The target is a bacterial helix-turn-helix protein with this sequence: MGYFEKIYRSDLSHRARAVYMYLKDRADSSGSCWPGINTIAVELGLSRSTVKRALAELCREELIAKLPRQRSNGGCTSNLYRLL

The starting binder is an antibody Fv: VH: QVQLQQSDAELVKPGASVKISCKASGYEFTFYSMHWVKQKPEQGLEWIGYIRLYYDEIKYNEKFKGKATLTADKSSSTAYMQLNSLTSEDSAVYFCKMSKHGYWGQGTTLTVSS VL: DIVMTQSQKFMSTSLGNRVSVTCKASQNINLRLAWFQQKPGQSPKTLIYSADLRYSGVPDRFTGSGSGTDFTLTINNVQSEDLAEYFCQQTKNEPYTFGGGTKLEIK

A model of the two together, with the target as the first chain:
């Protein structure tokens, strides 16, 4: 199967495809990454709301899983994303 | 290997309830939806609903609301479907299925007889 | 509800032939169509998803095509083990409805 075949043969929005490719590029050997919403938005040239909607679409399509993370200092942190 | 192992066939009386299990292995159970499908020989296949634990999401085909209840247990990687107020129309083979496109369980035959 | 129609309930063919099973949706489902194979006495197995993507372990003689409302499963070089019933299912809108099935007989 091609590296992005799941994406190229889908009817995902352009924004969801871009976010998926970004996450896959950032994923470690376990398929996990944790970029912040603002970081994704800046690096892809998208609004934060567009990134959130793209992530939600990817979760609904069972292409990623979004897992909450907590810092030991109690501060807000980015989610962990797992490529499925 | 992905495997879905369903509970054994059931023979029950009208009015009873039954709980069918589907034990999953070989994948991250909570990240994928578990779907349930009813098969009758002359009526084909009907989608009952799904449960997806990660999002606390349960969806039902309106036809099966009140008839079916979907639950799951993360610690045992097992999905359950309870069927209530059984009638002869509930006699069928019931399948669990991983996600929209995934693997199918072997099926559980339910016979409701008077 | 989206109605899925498989117009041929039965089809007959010979070993080595090419056969096409059709499925029609009552409204546009984009690429949200899957094909399943169910051999006698067995549970269904996923063949094709997203209209044309083969599931893991499916021989390349099975191909899917179509989009929108008209979809086809093509079986090239039909083998004896292809004796089965073939179902389509749409996954665009809940409830995720199935076609009525097409039984393939091999002479």
């Amino acid at each position: 199967m091609g590296y992005f075949e799941k994406i190229y043969r889908s009817d995902l929005s352009h924004r969801a495809r871009a976010v998926y490719m970004y996450l896959k590029d950032r994923a470690d050997s376990s398929g996990s990454c944790w970029p912040g919403i603002n970081t994704i938005a800046v690096e892809l040239g998208l609004s934060r709301s567009t990134v959130k909607r793209a992530l939600a679409e990817l979760c609904r399509e069972e292409l990623i899983a979004k897992l909450p993370r907590q810092r030991s200092n109690g501060g807000c942190t980015s989610n962990l994303y797992r490529l499925l | 290997q992905v495997q879905l192992q369903q509970s054994d066939a059931e023979l029950v009386k009208p009015g009873a309830s039954v709980k069918i299990s589907c034990k999953a292995s070989g994948y991250e159970f909570t990240f994928y939806s578990m779907h349930w499908v009813k098969q009758k020989p002359e009526q084909g296949l009907e989608w009952i609903g799904y449960i997806r634990l990660y999002y606390d999401e349960i969806k039902y085909n309106e036809k099966f609301k009140g008839k079916a209840t979907l639950t799951a247990d993360k610690s045992s990687s097992t999905a359950y479907m309870q069927l209530n107020s059984l009638t002869s129309e509930d006699s069928a083979v019931y399948f669990c299925k991983m996600s929209k496109h995934g693997y199918w369980g072997q099926g559980t035959t339910l016979t409701v007889s008077s | 509800d989206i109605v899925m129609t498989q117009s041929q309930k039965f089809m007959s063919t010979s070993l080595g032939n090419r056969v096409s099973v059709t499925c029609k949706a009552s409204q546009n489902i984009n690429l949200r169509l899957a094909w399943f194979q169910q051999k006698p006495g067995q549970s269904p197995k996923t063949l094709i998803y997203s209209a044309d993507l083969r599931y893991s372990g499916v021989p390349d003689r099975f191909t899917g095509s179509g989009s929108g409302t008209d979809f086809t499963l093509t079986i090239n070089n039909v083998q004896s083990e292809d004796l089965a019933e073939y179902f389509c299912q749409q996954t665009k809108n809940e409830p995720y409805t199935f076609g009525g099935g097409t039984k393939l007989e091999i002479k």

The site spans helical residues around Arg9 and Arg60, the loop residues Ser10, Asp11 and Glu62, the strand from Ala65 to Leu67, and Arg82 and Leu84 at the C-terminus. Binder residues carry the prefix H: for the heavy chain or L: for the light chain, and residues without a prefix belong to the target. Numbering runs sequentially along each chain and follows no antibody scheme. All structures and outcomes here are a model's predictions, plausible but unchecked by experiment. Each step is made on, and compared with, the best design so far, called the template.

Step 1 puts asparagine in place of H:Tyr32 and tyrosine in place of L:Leu53. The calculation disfavors the pair. In the template, the tyrosine in CDR-H1 rests against Leu84, and the leucine in CDR-L2 lies on Glu5 and Arg9. The variant has no reliable pose, so its contacts cannot be read. Asparagine offers less nonpolar surface and the new ring may be too bulky, but either change could be responsible.

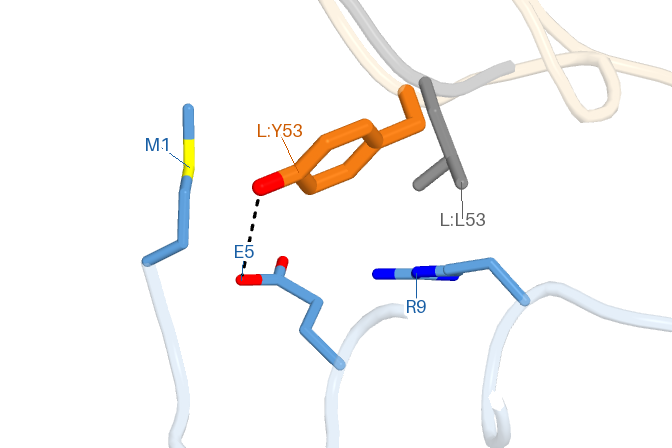
Tyrosine in place of L:Leu53 near Met1, Glu5 and Arg9, with the old side chain gray, the new one orange and the target's residues blue, as in all the close-ups. These views use one predicted model apiece and draw its polar contacts as dashes; the text counts only contacts that most of the models share.

Step 2 tries asparagine in place of H:Ser99, and predicted binding is essentially unchanged. The serine, in CDR-H3, only grazes Glu62, and the asparagine does the same. The larger polar group finds no new partner, and the template keeps its serine.

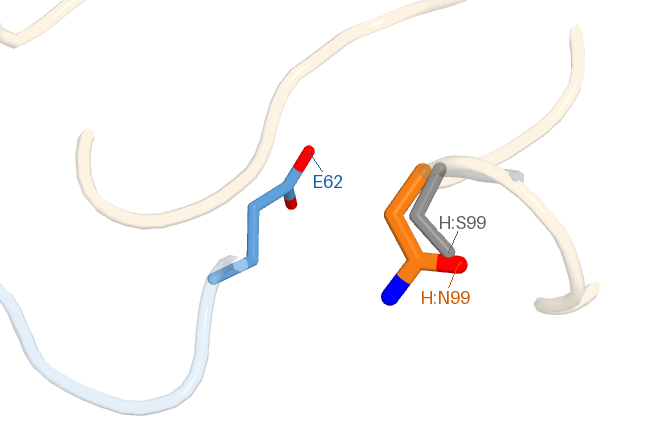
Asparagine in place of H:Ser99, shown with Glu62.

Step 3 combines valine in place of H:Phe31 with tyrosine in place of L:Arg32. This variant is predicted to bind more weakly, and the model cannot place it with confidence. The phenylalanine covers a nonpolar patch made of Ala65, Leu67 and Leu84, while the arginine forms salt bridges with Asp11 and Glu61. Valine may be too short for the patch, and tyrosine has no positive charge to offer the acids. The two possible costs cannot be separated.

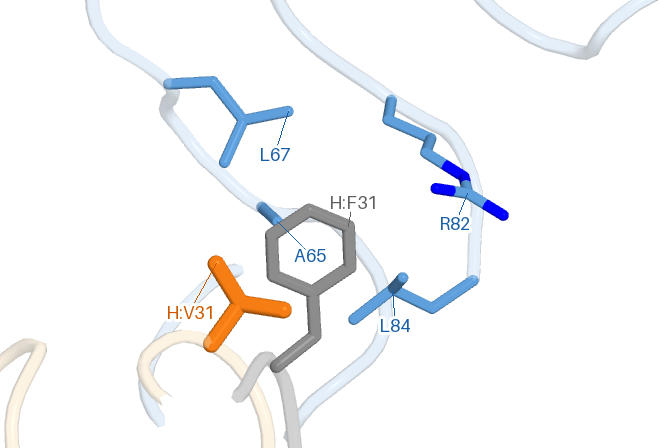
Valine in place of H:Phe31, shown with Ala65, Leu67, Arg82 and Leu84.

Step 4 brings glutamate in place of H:Arg52 and tryptophan in place of H:Tyr55, both in CDR-H2. Together they are disfavored. The arginine donates a hydrogen bond to the backbone of Cys59 and lies against Glu62, and the tyrosine touches Cys59. No dependable pose emerges for the variant. Glutamate would bring like charge toward Glu62, a plausible penalty, though the bulk of tryptophan could also matter.

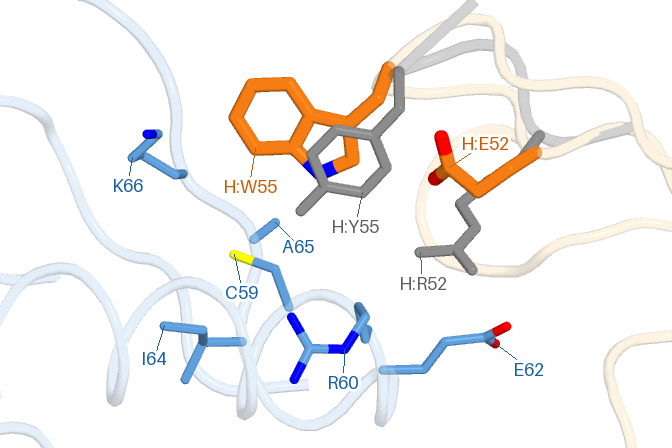
Glutamate in place of H:Arg52 and tryptophan in place of H:Tyr55, laid onto the template's pose near Cys59, Arg60 and Glu62.

Step 5 has glutamate in place of L:Ser50 and tyrosine in place of L:Leu53. Weaker binding is predicted, and the pose is uncertain. The serine just brushes Arg9, beside the leucine's contact with Glu5 and Arg9. Glutamate might pair with that arginine, but Glu5 and Asp11 are also nearby. Tyrosine at L:53 has now appeared in two disfavored pairs, which casts suspicion on it without isolating its effect.

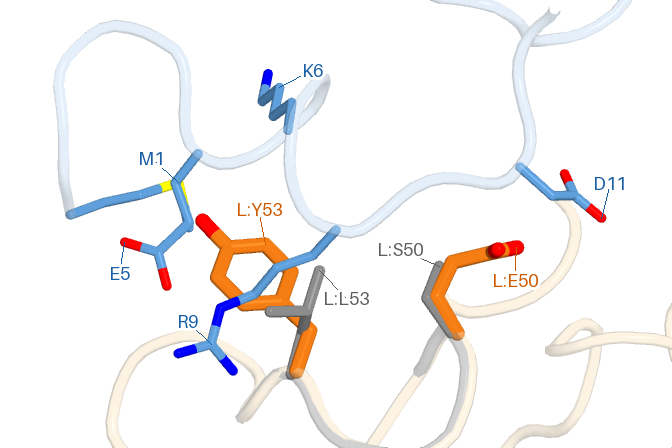
Glutamate in place of L:Ser50 and tyrosine in place of L:Leu53, laid onto the template's pose near Glu5, Lys6, Arg9 and Asp11.

Step 6 puts aspartate in place of H:Glu28 and lysine in place of L:Asn30. The calculation is indifferent to the pair. The shorter acid keeps the salt bridge with Arg82. Lysine stays against Asp11 but loses the asparagine's hydrogen bond and, despite its charge, forms no salt bridge there. Neither change is carried forward.

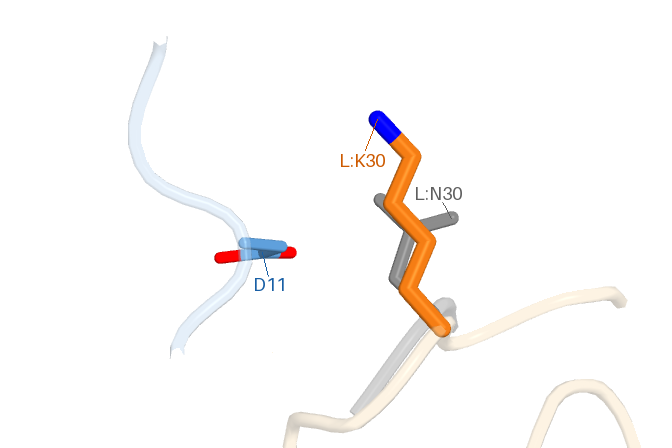
Lysine in place of L:Asn30, shown with Asp11.

Step 7, isoleucine in place of L:Leu31, leaves predicted binding about where it was. The leucine in CDR-L1 makes only glancing contact with Arg9, Ser10 and Asp11, whereas isoleucine settles against Ser10 and Asp11. Closer contact with such a polar loop probably offers a hydrocarbon side chain little reward. Leucine stays.

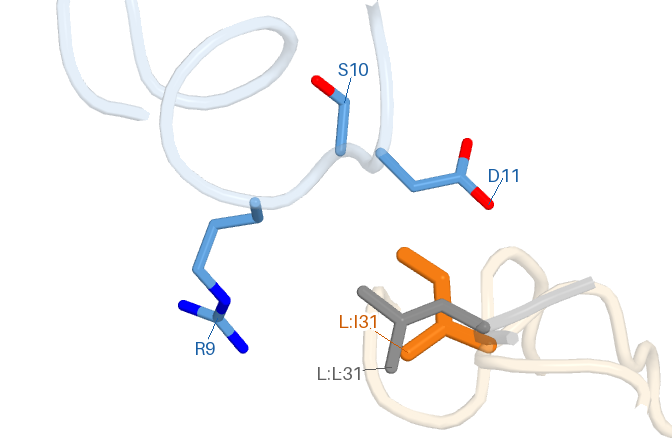
Isoleucine in place of L:Leu31, shown with Arg9, Ser10 and Asp11.

Step 8 tests arginine in place of H:Tyr32, and the calculation shows no clear preference. Where tyrosine rests on Leu84, arginine only skims Leu84 and Glu62. Elsewhere, H:Ser99 gains a hydrogen bond to Glu62 and H:Phe31 loses touch with Leu84. The gains and losses seem to cancel, and the template is unchanged.

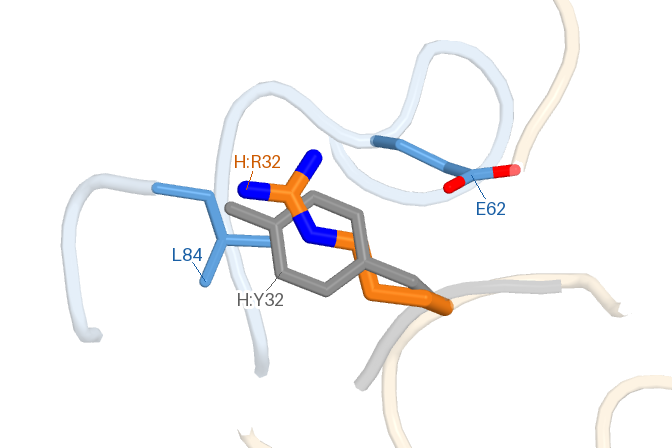
Arginine in place of H:Tyr32, shown with Glu62 and Leu84.

Step 9 tests glutamate in place of H:Tyr32. This change is disfavored, and it leaves the complex without a trustworthy pose. Since arginine is tolerated here, losing the ring that lies on Leu84 is unlikely to be the whole explanation. More probably, a negative charge sits badly so close to Glu62.

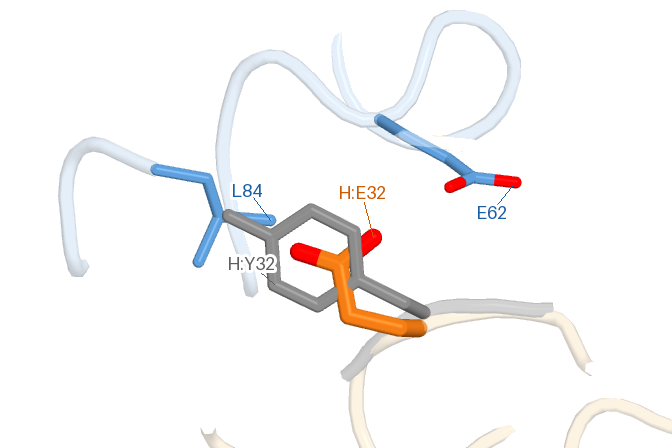
Glutamate in place of H:Tyr32, laid onto the template's pose near Glu62 and Leu84.

Step 10 puts methionine in place of L:Leu31. The variant is predicted to bind more weakly, with no firm placement on the target. The leucine's light contact with the loop around Ser10 does little to explain this. Isoleucine is tolerated, so the position may prefer a compact, branched side chain to a longer, flexible one.

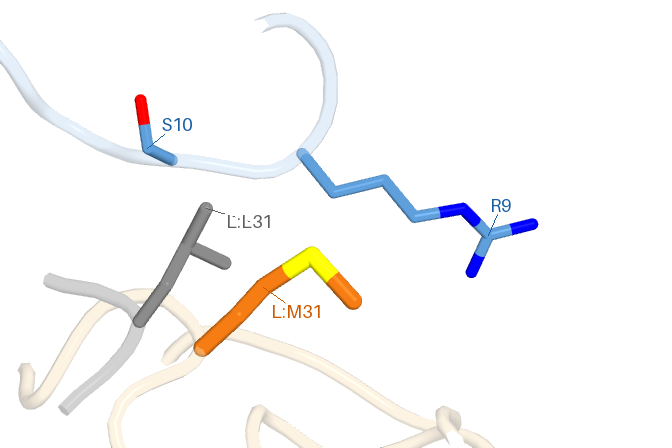
Methionine in place of L:Leu31, shown with Arg9 and Ser10.

Step 11 tries asparagine in place of H:Ser33, which the calculation disfavors. The serine hydrogen-bonds to Glu62, and the variant yields no pose sure enough to inspect. Asparagine can donate hydrogen bonds too, but its longer side chain may not fit the spacing that suits a small hydroxyl.

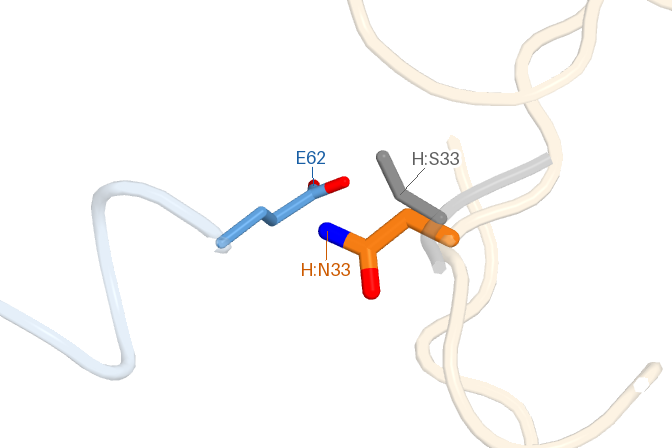
Asparagine in place of H:Ser33, laid onto the template's pose near Glu62.

Step 12 pairs aspartate in place of H:Glu28 with tryptophan in place of H:Arg52. Predicted binding weakens, and the model is unsure how the proteins meet. The template's contacts at stake are the salt bridge to Arg82 and the arginine's hold on Cys59 and Glu62. Aspartate kept that salt bridge in step 6, but with a different companion, so this result cannot be assigned to either change alone.

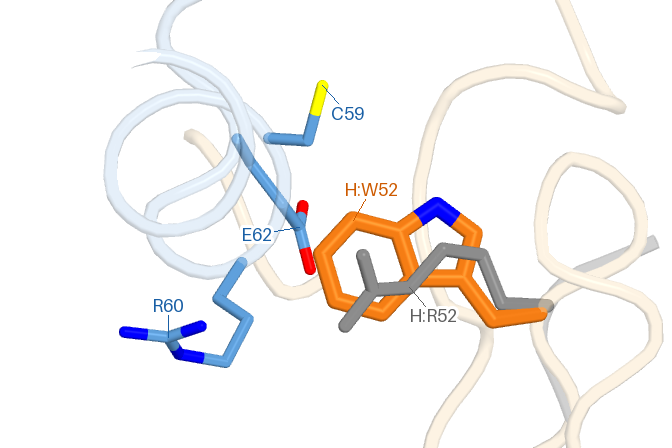
Tryptophan in place of H:Arg52, laid onto the template's pose near Cys59, Arg60 and Glu62.

Step 13 puts aspartate in place of H:Ser33. The calculation rates it about level with the template. The binder adopts a different pose, however, in which the aspartate lies against Arg60 and the serine's hydrogen bond to Glu62 is gone. Repulsion between the two acids may drive the shift, so the tie is no evidence that aspartate suits the original arrangement. Serine is retained.

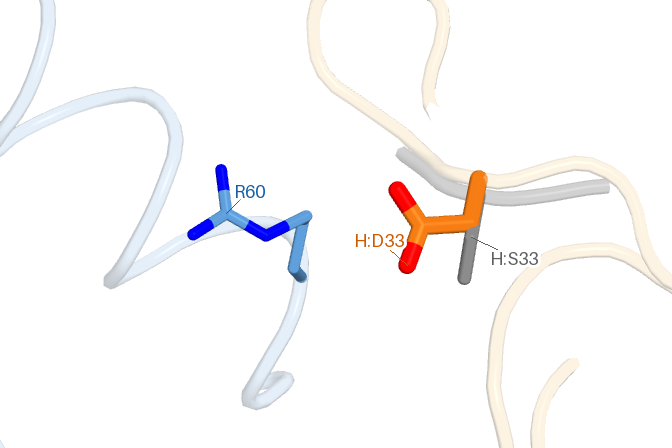
Aspartate in place of H:Ser33 near Arg60, with the old binder laid onto the new pose.

Step 14 puts serine in place of L:Asp52. The variant is predicted to bind far more tightly and becomes the template. The aspartate's salt bridge with Arg9 gives way to a hydrogen bond from the serine's backbone to the same residue, while L:Asn30 loses its hydrogen bond to Asp11. These contacts alone do not account for so large a gain. One possibility is that the aspartate costs more to strip of water than its salt bridge returns, especially on a face that also carries Glu5 and Asp11.

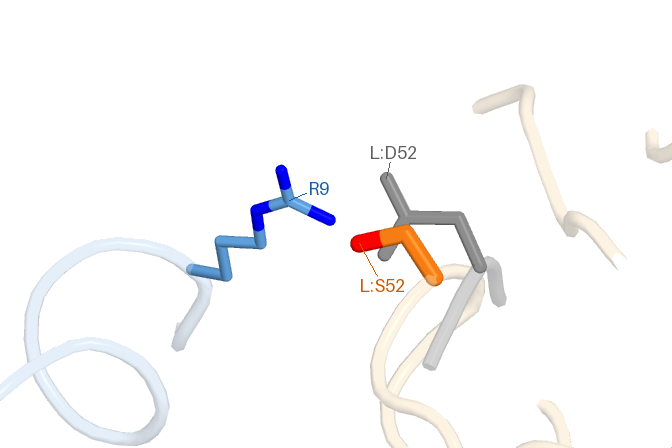
Serine in place of L:Asp52, shown with Arg9.

Step 15 tries tryptophan in place of H:Arg52 on its own. The calculation favors it, and it is carried forward. The hydrogen bond to the Cys59 backbone disappears, but the broad ring lies against both Arg60 and Glu62, and L:Ser50 gains a hydrogen bond to the backbone of Arg9. Tryptophan can plausibly cover the hydrocarbon parts of both charged side chains without putting a positive charge beside Arg60. The same change was part of the disfavored pair in step 12, where the design had aspartate at both H:28 and L:52, so its context appears to matter.

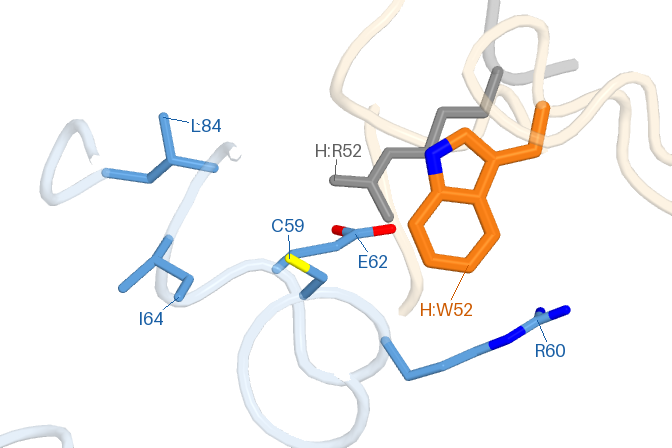
Tryptophan in place of H:Arg52, shown with Cys59, Arg60, Glu62, Ile64 and Leu84.

Step 16 has proline in place of H:Ser33, and weaker binding is predicted. In the current template, the serine hydrogen-bonds to Glu62 through both its backbone and its side chain. Proline has neither a backbone NH nor a hydroxyl and merely rests against the glutamate, which probably explains the loss. On the light chain, L:Asn30 regains its bond to Asp11 while L:Ser50 loses its bond to Arg9. Serine stays.

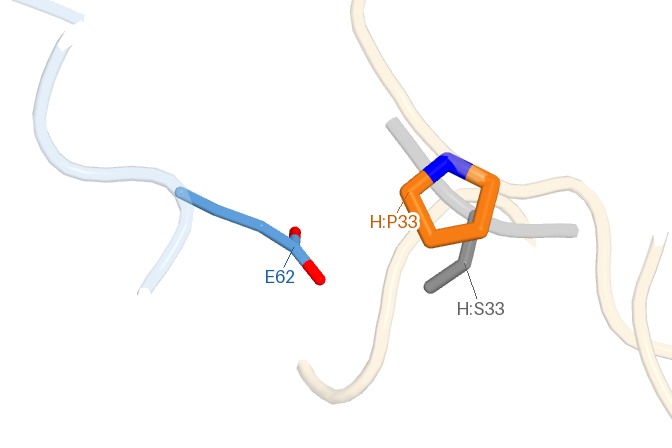
Proline in place of H:Ser33, shown with Glu62.

Step 17 combines leucine in place of H:Phe31 with arginine in place of H:Tyr32. The pair is favored and enters the template. Leucine keeps the phenylalanine's contact with Ala65 and Leu67 but not with Leu84. Arginine lies on Leu84, giving up the tyrosine's contact with Glu62, and L:Ser50 loses its hydrogen bond to the Arg9 backbone. The contacts offer no clear reason for the gain. Arginine alone made no difference on the earlier template and leucine is untested alone, so the credit belongs to the pair.

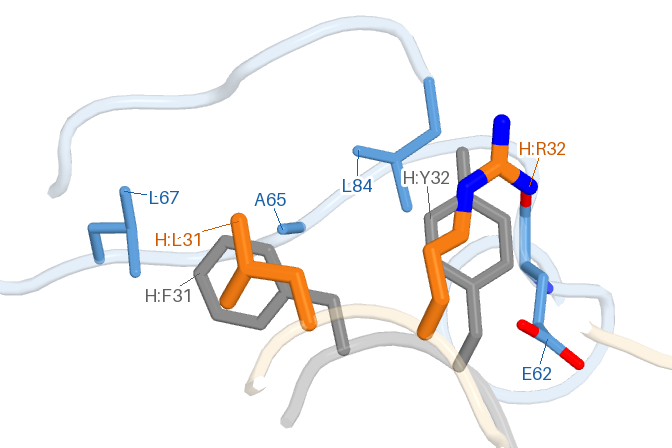
Leucine in place of H:Phe31 and arginine in place of H:Tyr32, shown with Glu62, Ala65, Leu67 and Leu84.

The best design overall carries H:Leu31, H:Arg32, H:Trp52 and L:Ser52. It is predicted to bind far more tightly than the starting antibody, and its interface is modelled with confidence. Its sequence is: VH: QVQLQQSDAELVKPGASVKISCKASGYEFTLRSMHWVKQKPEQGLEWIGYIWLYYDEIKYNEKFKGKATLTADKSSSTAYMQLNSLTSEDSAVYFCKMSKHGYWGQGTTLTVSS VL: DIVMTQSQKFMSTSLGNRVSVTCKASQNINLRLAWFQQKPGQSPKTLIYSASLRYSGVPDRFTGSGSGTDFTLTINNVQSEDLAEYFCQQTKNEPYTFGGGTKLEIK

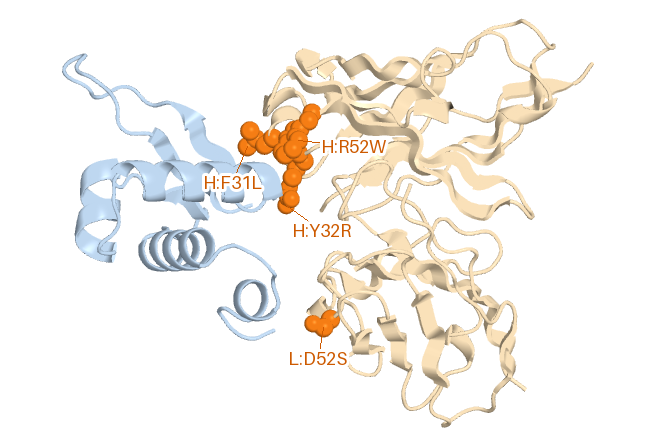
The whole final complex, with the target pale blue, the binder pale orange and the side chains that differ from the start as orange spheres.

On the heavy chain, the predictions favor nonpolar cover for Ala65 and Leu67, supplied by H:Leu31, with a long side chain such as H:Arg32 over Leu84. Glu62 is best served by a small hydrogen-bond donor, H:Ser33, and by the broad ring of H:Trp52, which also reaches Arg60. The final model adds H:Tyr55 against Arg60, and H:Tyr54 against Ala65 with a hydrogen bond to the Lys66 backbone. Acids at H:28 and H:57 pair with Arg82 and Arg60, though H:54 and H:57 are never varied.

On the light chain, the favored design has a positive L:Arg32 bridging Asp11 and Glu61, a branched L:Leu31 on Ser10, and L:Leu53 lying across Met1, Glu5, Lys6 and Arg9. The strongest predicted preference is for small, neutral serine over aspartate at L:52, even at the price of a salt bridge to Arg9.

The predictions argue against glutamate at H:32, asparagine or proline at H:33, and methionine at L:31. Valine at H:31, glutamate at H:52 or L:50, tryptophan at H:55, and tyrosine at L:32 or L:53 appear only in disfavored pairs, so the case against each of them is less certain.